# Designing an Antibody Against a Mycosubtilin Synthase Carrier Domain

The surface this antibody covers is made of helices and adjoining loops, with hydrophobic side chains lying among polar and charged ones. It belongs to the carrier domain of mycosubtilin synthase subunit C from Bacillus subtilis.

Target: APRTELEKILAATWESVLGLERVGVSDHFFELGGDSIKSIQVSSRLYQAGYKFEIKHLFKYPTISELVPYVEPVT

Starting antibody Fv: VH: EVQLQQSGAELVRPGALVKLSCKASGFTITNALTHWVKQRPEQGLEWIGWIYADLRYTIYDPRFRGKASITADTSSNTAYLQLSSLTSEDAAVYYCATIYSSRSMSRYYWGQGTTLTVSA VL: DIQMTQSPSSLFASLGGKVTITCKASQDIYKFLAWFQHKPGKGPRLLIHYASNLEPGIPSRFSGSGSGRDYSFSISNLEPEDIATYYCLQAMLVFTFGGGTKLEIK

Here is the predicted structure of the unmutated complex.
């Protein structure tokens, strides 16, 4: 299924931080090996790509598809 | 080898401010979480907050918001806990700790503790 | 904020016996749970991280298990040095200690 541009960016970011080849939009961050340090690293890299989110939202919405509504462009 | 060395005991007056330090040796705090923990004999252990020094990102327990401020100086490899508006409730032993982890493990290193006494 | 309920608050046990302590989280914590031993006059000592991983140098008579919201910690073959207070700690974002379990050995 086609992914939005933001979903592609999130998947690539998670793949890079978690050391994985492929991350699906329904995959669970903490089941993939994420933790608090990795969440900070995701936030930092996403910010460099022009997007921001509050880290608490990743802990509440730990899949890409759930997190997308809480990700905003950096102005 | 790996060590967290905390600053010495403090005796302070109510209403004052104190800054406690926690210096790491044998590893760097830059890419680790450095935590502060409060211990009172009858109250158990209370987590105050942590700092990720590389990005100066902090998280606090809501009960310590406005009371505690955690900072770090990566050039001296030292984390700090500042406590303001001191009362008798702040008298405790304060520990710093770090997670120096790989993906499959979490390691905690603990300082020796700093005793804070608040007297009238 | 994740609440941790640790049970029981105190225990009496016999040398050579076995004890079990539980912690329940208010939400799934994905095994981000550690167990600590705390003795008066000393700093806390990490025993177990990630629910079940025994720290180097910790005797195998200490064990942990659990997932989701429900976690347990056991000490078998109790020895006099095991007299201490034991705490769980959830290690998600805002960390939370359990209320502690004071272990006494007769």
């Amino acid at each position: 299924a086609p992914r939005t541009e933001l979903e592609k960016i999130l998947a690539a970011t998670w793949e890079s931080v978690l050391g994985l080849e492929r991350v699906g939009v329904s995959d669970h961050f903490f089941e993939l090996g994420g933790d608090s340090i990795k969440s900070i690293q995701v936030s930092s890299r996403l910010y460099q790509a022009g997007y921001k989110f509050e880290i608490k939202h990743l802990f509440k919405y730990p899949t890409i598809s759930e997190l997308v509504p809480y990700v905003e462009p950096v102005t | 080898e790996v060590q967290l060395q905390q600053s010495g005991a403090e005796l302070v007056r109510p209403g004052a401010l104190v800054k406690l330090s926690c210096k790491a040796s044998g590893f760097t705090i830059t890419n680790a979480l450095t935590h502060w923990v409060k211990q009172r004999p009858e109250q158990g252990l209370e987590w105050i907050g942590w700092i990720y020094a590389d990005l100066r990102y902090t998280i606090y327990d809501p009960r310590f918001r406005g009371k505690a401020s955690i900072t770090a100086d990566t050039s001296s490899n030292t984390a700090y806990l500042q406590l303001s508006s001191l009362t008798s409730e702040d008298a405790a032993v304060y520990y710093c700790a770090t997670i120096y982890s790989s993906r499959s493990m979490s390691r905690y290193y603990w300082g020796q503790g700093t005793t804070l006494t608040v007297s009238a | 904020d994740i609440q941790m309920t640790q049970s029981p608050s105190s225990l009496f046990a016999s040398l050579g016996g076995k004890v079990t302590i539980t912690c329940k989280a208010s939400q799934d914590i994905y095994k981000f749970l550690a167990w600590f031993q705390h003795k008066p006059g000393k700093g806390p000592r990490l025993l177990i991280h990630y629910a079940s991983n025994l720290e180097p140098g910790i005797p195998s008579r200490f064990s942990g298990s659990g997932s989701g919201r429900d976690y347990s910690f056991s000490i078998s073959n109790l020895e006099p040095e095991d007299i201490a207070t034991y705490y769980c700690l959830q290690a998600m974002l805002v960390f939370t200690f359990g209320g502690g379990t004071k272990l006494e050995i007769k």

Every structure and effect on binding described here comes from computation, not experiment. Numbering is sequential along each chain. Antibody residues carry VH or VL, and unprefixed residues are the target's. Each design is built on and compared with the working design, the best so far.

## The VL loops and VH CDR3

Problem: Label the design with VH I99->E, VL Y30->M and VL E55->Q as a gain, a loss or neutral for binding. VL Y30 hydrogen-bonds to H28 and rests against H28 and F30; the other two make no steady contact.

Solution: A predicted gain, and this becomes the working design. VL M30 keeps the F30 contact, VH E99 grazes S36 and I37, and VL Q55 stays uninvolved. Hydrogen bonds appear from VH Y52 to Q41, VH S101 to D35, and the VH R103 backbone to K38, so the benefit may be indirect.

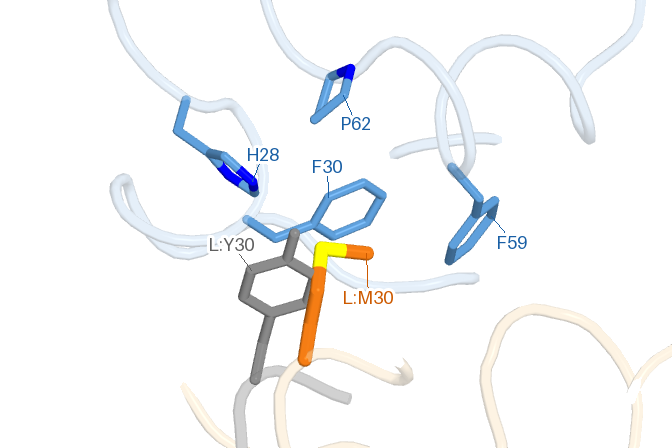
VL Y30->M, with the old side chain gray, the new one orange, and target H28, F30, F59 and P62 blue. The close-ups each come from a single predicted structure, whose polar contacts are dashed; only those that persist from model to model count as bonds in the text.

Problem: Are VH E99->Y and VL F32->Y likely to make the antibody stickier? The glutamate grazes S36 and I37, while the phenylalanine lies against F30 and D35.

Solution: No, it is predicted to be far less sticky. VL Y32 keeps F30 and hydrogen-bonds to the G34 backbone, but VH Y99 finds no steady partner. Although VH Y100 engages D35 and I37, the loops lose earlier hydrogen bonds to D35, S36 and K38, suggesting a costly rearrangement.

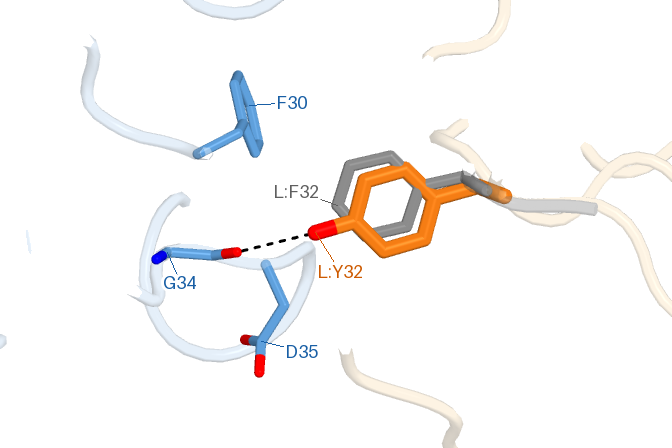
VL F32->Y beside target F30, G34 and D35.

Problem: VL F32 touches F30 and D35, and VL L93 nestles against I55, K56 and F59, its backbone hydrogen-bonded to S36. Quick check on VL F32->M with VL L93->S: gain, loss or wash?

Solution: A large computed loss, with no reliable bound arrangement. Serine is probably too small and polar for the hydrophobic patch, though methionine may share the blame.

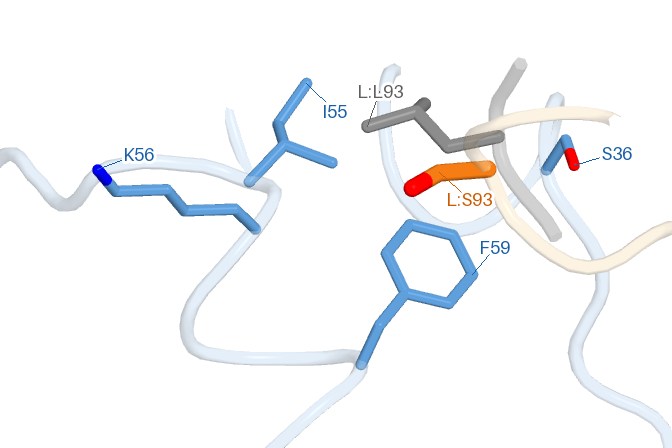
VL L93->S beside target S36, I55, K56 and F59.

## Around target I37 and I40

Problem: Can I order VH Y57->L with VH Y100->I without worrying about losing binding? VH Y57 leans on I55, and VH Y100 only brushes I37.

Solution: Yes, binding is expected to improve, and both substitutions join the working design. VH L57 now meets I40, while VH I100 still brushes I37. Leucine against isoleucine is a good hydrophobic match, which may outweigh losing the VH R103 backbone bond to K38.

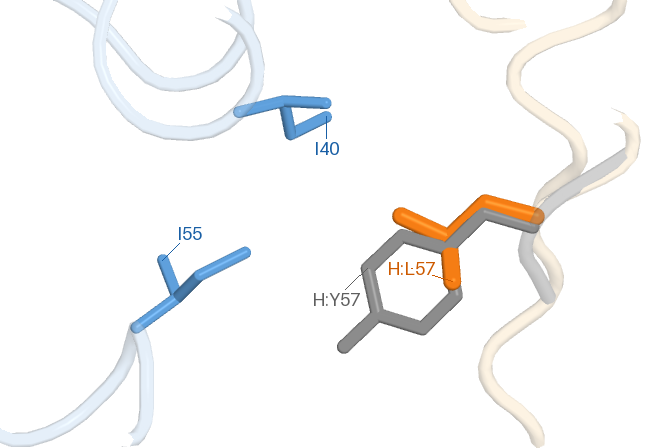
VH Y57->L beside target I40 and I55.

Problem: Rank the combination of VH L33->W, VH I100->W and VH S101->Y against the working design: which binds more strongly? All three old residues touch I37, VH I100 only lightly, and VH S101 hydrogen-bonds to D35.

Solution: The working design, by a wide predicted margin. The new design cannot be placed with confidence, plausibly because three large rings overcrowd I37.

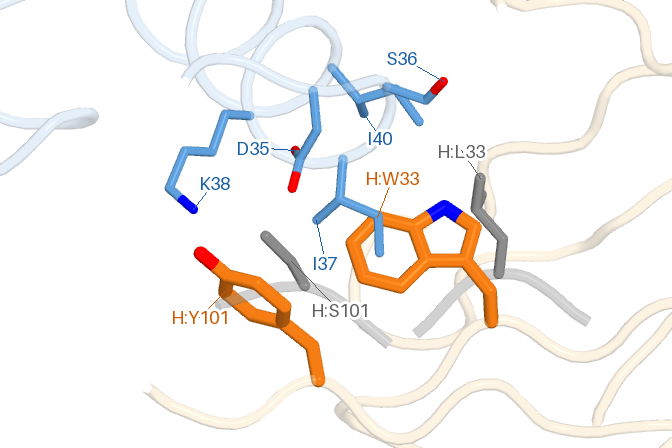
VH S101->Y and VH L33->W laid onto the earlier design's pose, with target D35, I37, K38 and I40.

## Around target F30 and D35

Problem: VH I100 skims I37, and VL F32 covers F30 and D35. Does a design with VH I100->W and VL F32->V bind less or more avidly than the working design?

Solution: Less avidly, as modelled. Tryptophan still only skims I37, valine makes no steady contact, and VH S101 slips off I37. Valine seems too short to reach F30.

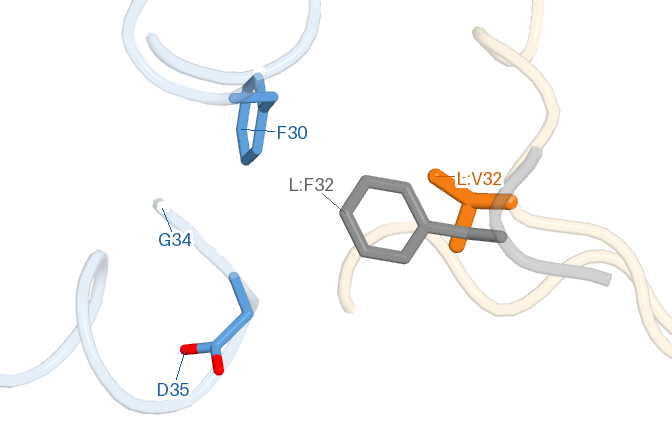
VL F32->V near target F30, G34 and D35.

Problem: Label VH S101->Y with VH R103->S as a gain, a loss or neutral. The serine hydrogen-bonds to D35 and touches I37; the arginine just reaches G33.

Solution: A predicted loss. VH Y101 lies against D35 and I37 without the hydrogen bond, and VH S103 loses touch with the target. Added bulk appears a poor exchange for a well-placed hydroxyl.

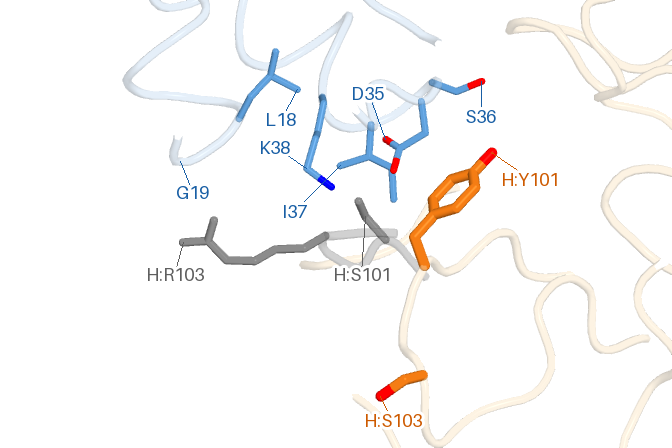
VH S101->Y and VH R103->S near target G19, D35, I37 and K38.

Problem: Are VH R103->N and VL F32->T likely to make the antibody stickier? They replace a glancing contact with G33 and a ring resting on F30 and D35.

Solution: No, it is computed to be less sticky. VH N103 grazes G33 and K38, and VL L93 picks up I40. However, VL T32 has no steady partner and VL M30 leaves F30, so uncovering that ring is the likely cost.

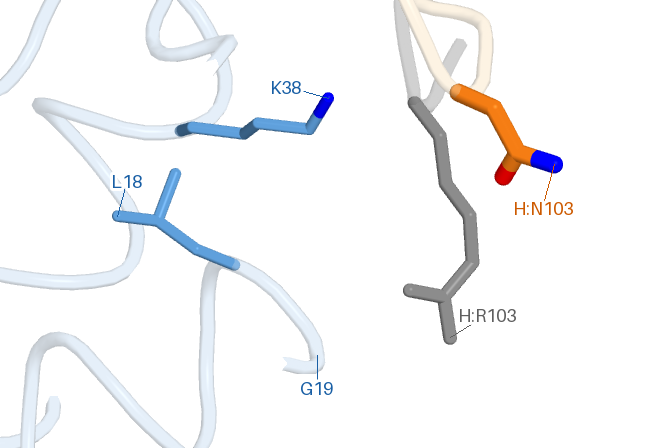
VH R103->N near target L18, G19 and K38.

Problem: Quick check on VL F32->S with VL L93->F: gain, loss or wash? VL F32 meets F30 and D35, while VL L93 currently touches I55 and F59 and bonds to S36 through its backbone.

Solution: A modelled loss. VL F93 keeps those contacts and adds I40, and S36 gains hydrogen bonds from VH E99 and the VL A91 backbone. These apparently cannot compensate for VL S32 falling out of contact.

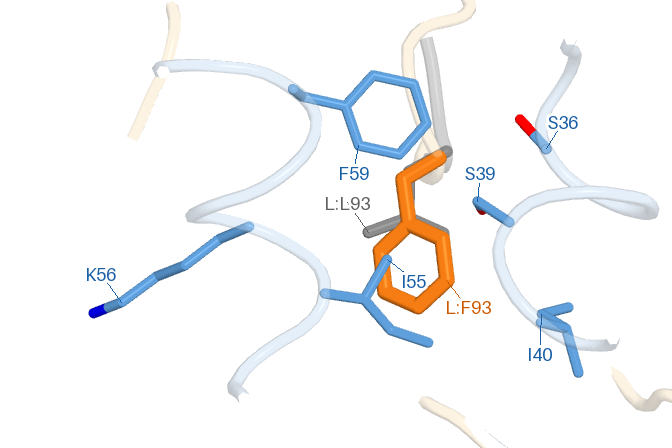
VL L93->F among target S36, I40, I55 and F59.

## VH CDR2 and the VL side of the interface

Problem: VH Y52 and VH L57 both press on I40, and the tyrosine hydrogen-bonds to Q41. Can I order VH Y52->D with VH L57->I without risking binding?

Solution: No, predicted binding drops sharply, and no dependable complex emerges. Placing a charge beside hydrophobic I40 is probably costly, although isoleucine's different branching could also matter.

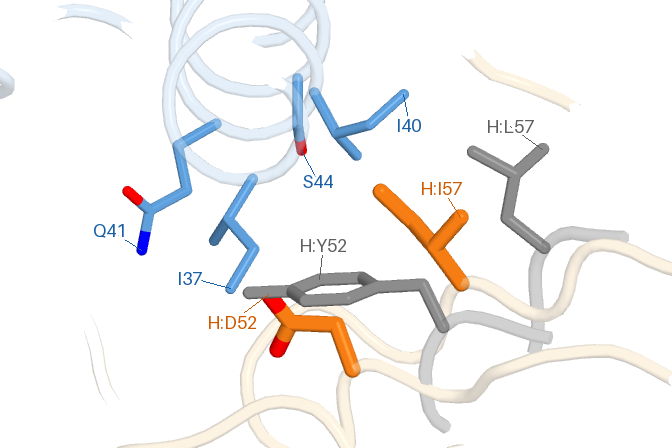
VH Y52->D and VH L57->I near target I37, I40, Q41 and S44.

Problem: Rank VL F32->L with VL F95->Y against the working design: which binds more strongly? VL F32 sits against F30 and D35, whereas VL F95 has no steady contact.

Solution: The new design is predicted to be stronger and becomes the working design. VL L32 touches F30 and F59, and VL Y95 reaches S36. VH R103 meets G19, and VH E99 settles against I37, though close to the like charge of D35. Leucine may suit two aromatic neighbours well, but its contribution cannot be separated from the tyrosine's.

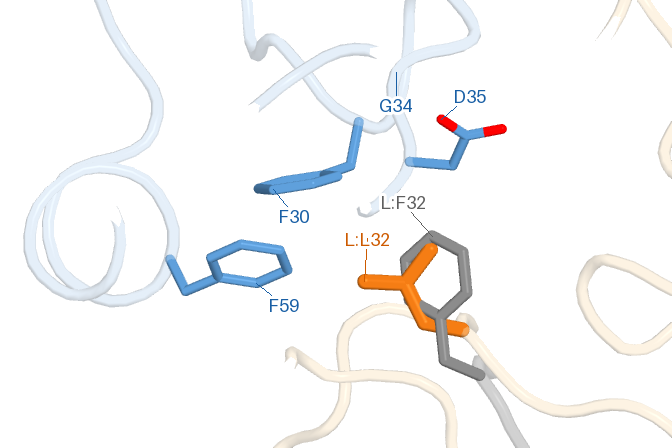
VL F32->L among target F30, G34, D35 and F59.

Problem: Does a design with VH Y52->I, VH R103->G and VL Y50->E bind less or more avidly? VH Y52 contacts I40, VH R103 contacts G19, and VL Y50 lies on F30 and hydrogen-bonds to its backbone.

Solution: Far less avidly, by prediction, and its placement is uncertain. Removing tyrosines from both chains may strip away too much packing, and glycine could loosen VH CDR3.

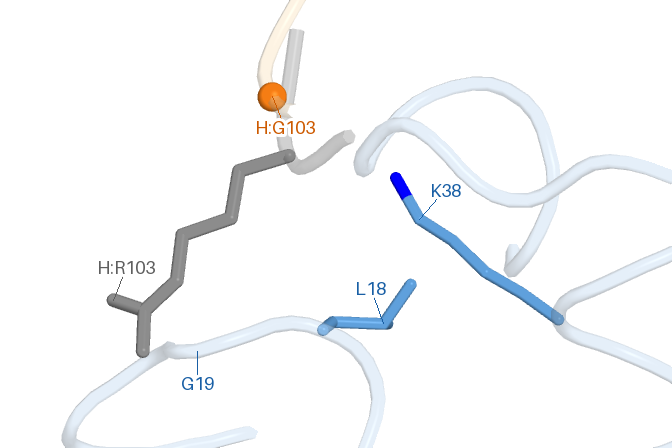
VH R103->G beside target L18, G19 and K38.

## The D35 to I40 stretch and the I55 to F59 patch

Problem: VH S101 now hydrogen-bonds to D35 and K38 and touches I37. VL L93 covers I55, K56 and F59, with its backbone bonded to S36. Label VH S101->K with VL L93->V as a gain, a loss or neutral.

Solution: A large predicted loss, with no trustworthy pose to inspect. Lysine may be too long for the serine's niche and repel K38, while valine may fall short of the hydrophobic patch.

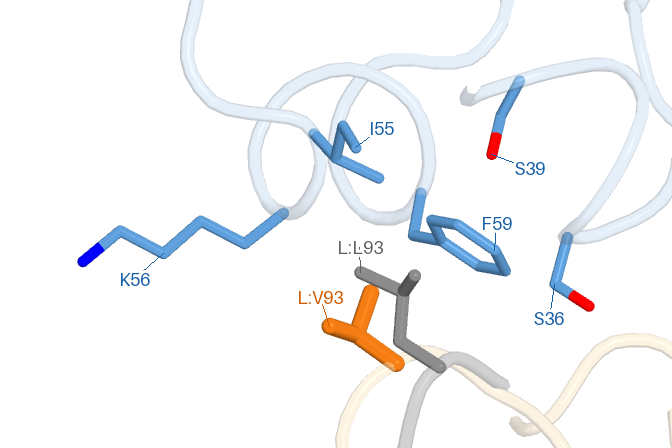
VL L93->V near target S36, I55, K56 and F59.

Problem: Are VH S101->G and VL L32->A likely to make the antibody stickier? The serine links D35 and K38 beside I37, and the leucine spans F30 and F59.

Solution: No, it is expected to be much less sticky. Glycine only grazes D35 and I37, alanine loses contact, and the VH S102 backbone releases K38. New backbone hydrogen bonds involving VH R103 and VL M92 seem unable to replace the missing side chains.

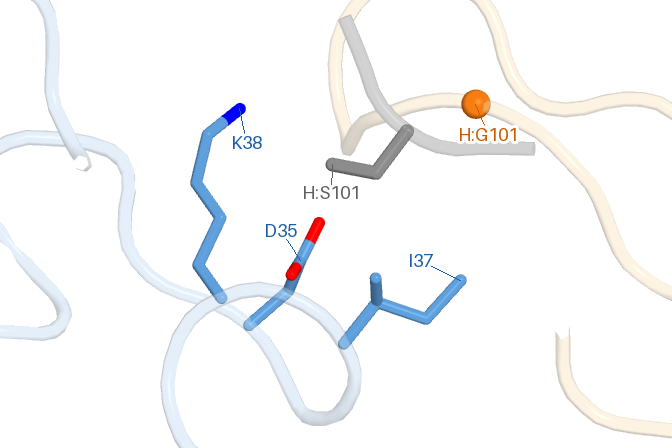
VH S101->G beside target D35, I37 and K38.

Problem: Quick check on VH L33->F with VH Y52->V: gain, loss or wash? The leucine rests on I37 and the tyrosine on I40.

Solution: A large computed loss, leaving the bound arrangement unresolved. Both replacements are hydrophobic, so shape is the likely issue: phenylalanine may crowd I37 while valine leaves a gap at I40.

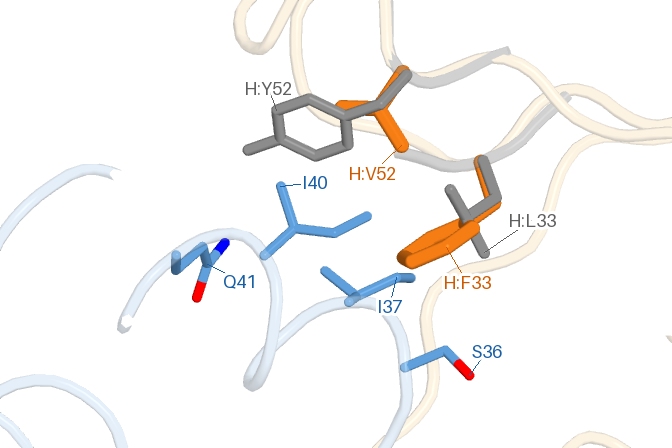
VH L33->F and VH Y52->V laid onto the earlier design's pose, with target S36, I37, I40 and Q41.

Problem: Can I order VL M92->W with VL L93->W without worrying about binding? The methionine touches F59; the leucine touches I55, K56 and F59 and makes a backbone bond to S36.

Solution: No, modelled binding falls steeply. VL W92 meets F30 and F59, and VL W93 keeps the backbone bond while contacting S36, I40, I55 and F59. The large rings seem to displace their neighbours: VL M30 and VL L32 trade F59 for acidic E31 and D35, respectively, and VL Y95 leaves S36.

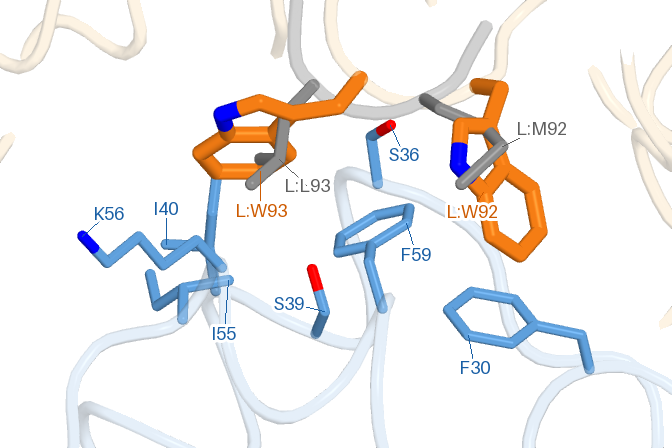
VL M92->W and VL L93->W among target F30, S36, I40, I55 and F59.

## What this target wants from a binder

The best design carries VH Y57->L, VH I99->E, VH Y100->I, VL Y30->M, VL F32->L, VL E55->Q and VL F95->Y. It is predicted to bind far better than the start, through a confidently modelled interface.

Final design: VH: EVQLQQSGAELVRPGALVKLSCKASGFTITNALTHWVKQRPEQGLEWIGWIYADLRLTIYDPRFRGKASITADTSSNTAYLQLSSLTSEDAAVYYCATEISSRSMSRYYWGQGTTLTVSA VL: DIQMTQSPSSLFASLGGKVTITCKASQDIMKLLAWFQHKPGKGPRLLIHYASNLQPGIPSRFSGSGSGRDYSFSISNLEPEDIATYYCLQAMLVYTFGGGTKLEIK

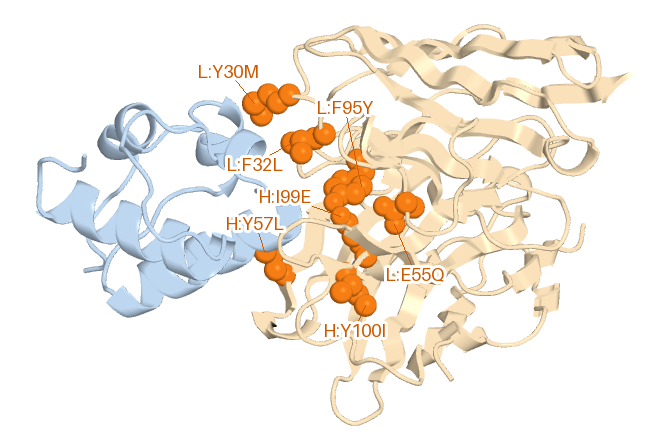
The whole final complex, with the target pale blue, the antibody pale orange, and side chains that differ from the start as orange spheres.

Because substitutions always come in groups, preferences at single positions are inferences. Over F30, I55 and F59, the predictions favor medium-sized hydrophobic side chains: methionine at VL 30 and VL 92, and leucine at VL 32 and VL 93. VL Y50 adds a ring and a hydrogen bond at F30, while S36 is held by VL Y95 and the backbones of VL A91 and VL L93.

Around I37 and I40, they favor the aliphatic and aromatic mix of VH L33, VH W50, VH Y52 and VH L57. At D35 and K38, they favor a small hydrogen-bonding side chain, the serine at VH 101.

The predictions argue against designs that shrink VL 32 to valine or smaller, replace VH S101, VH Y52 or VL L93, or put large rings at VH 33 or VL 92. Extra contacts appear to help little when they cost the hydrophobic cover on F30 and F59.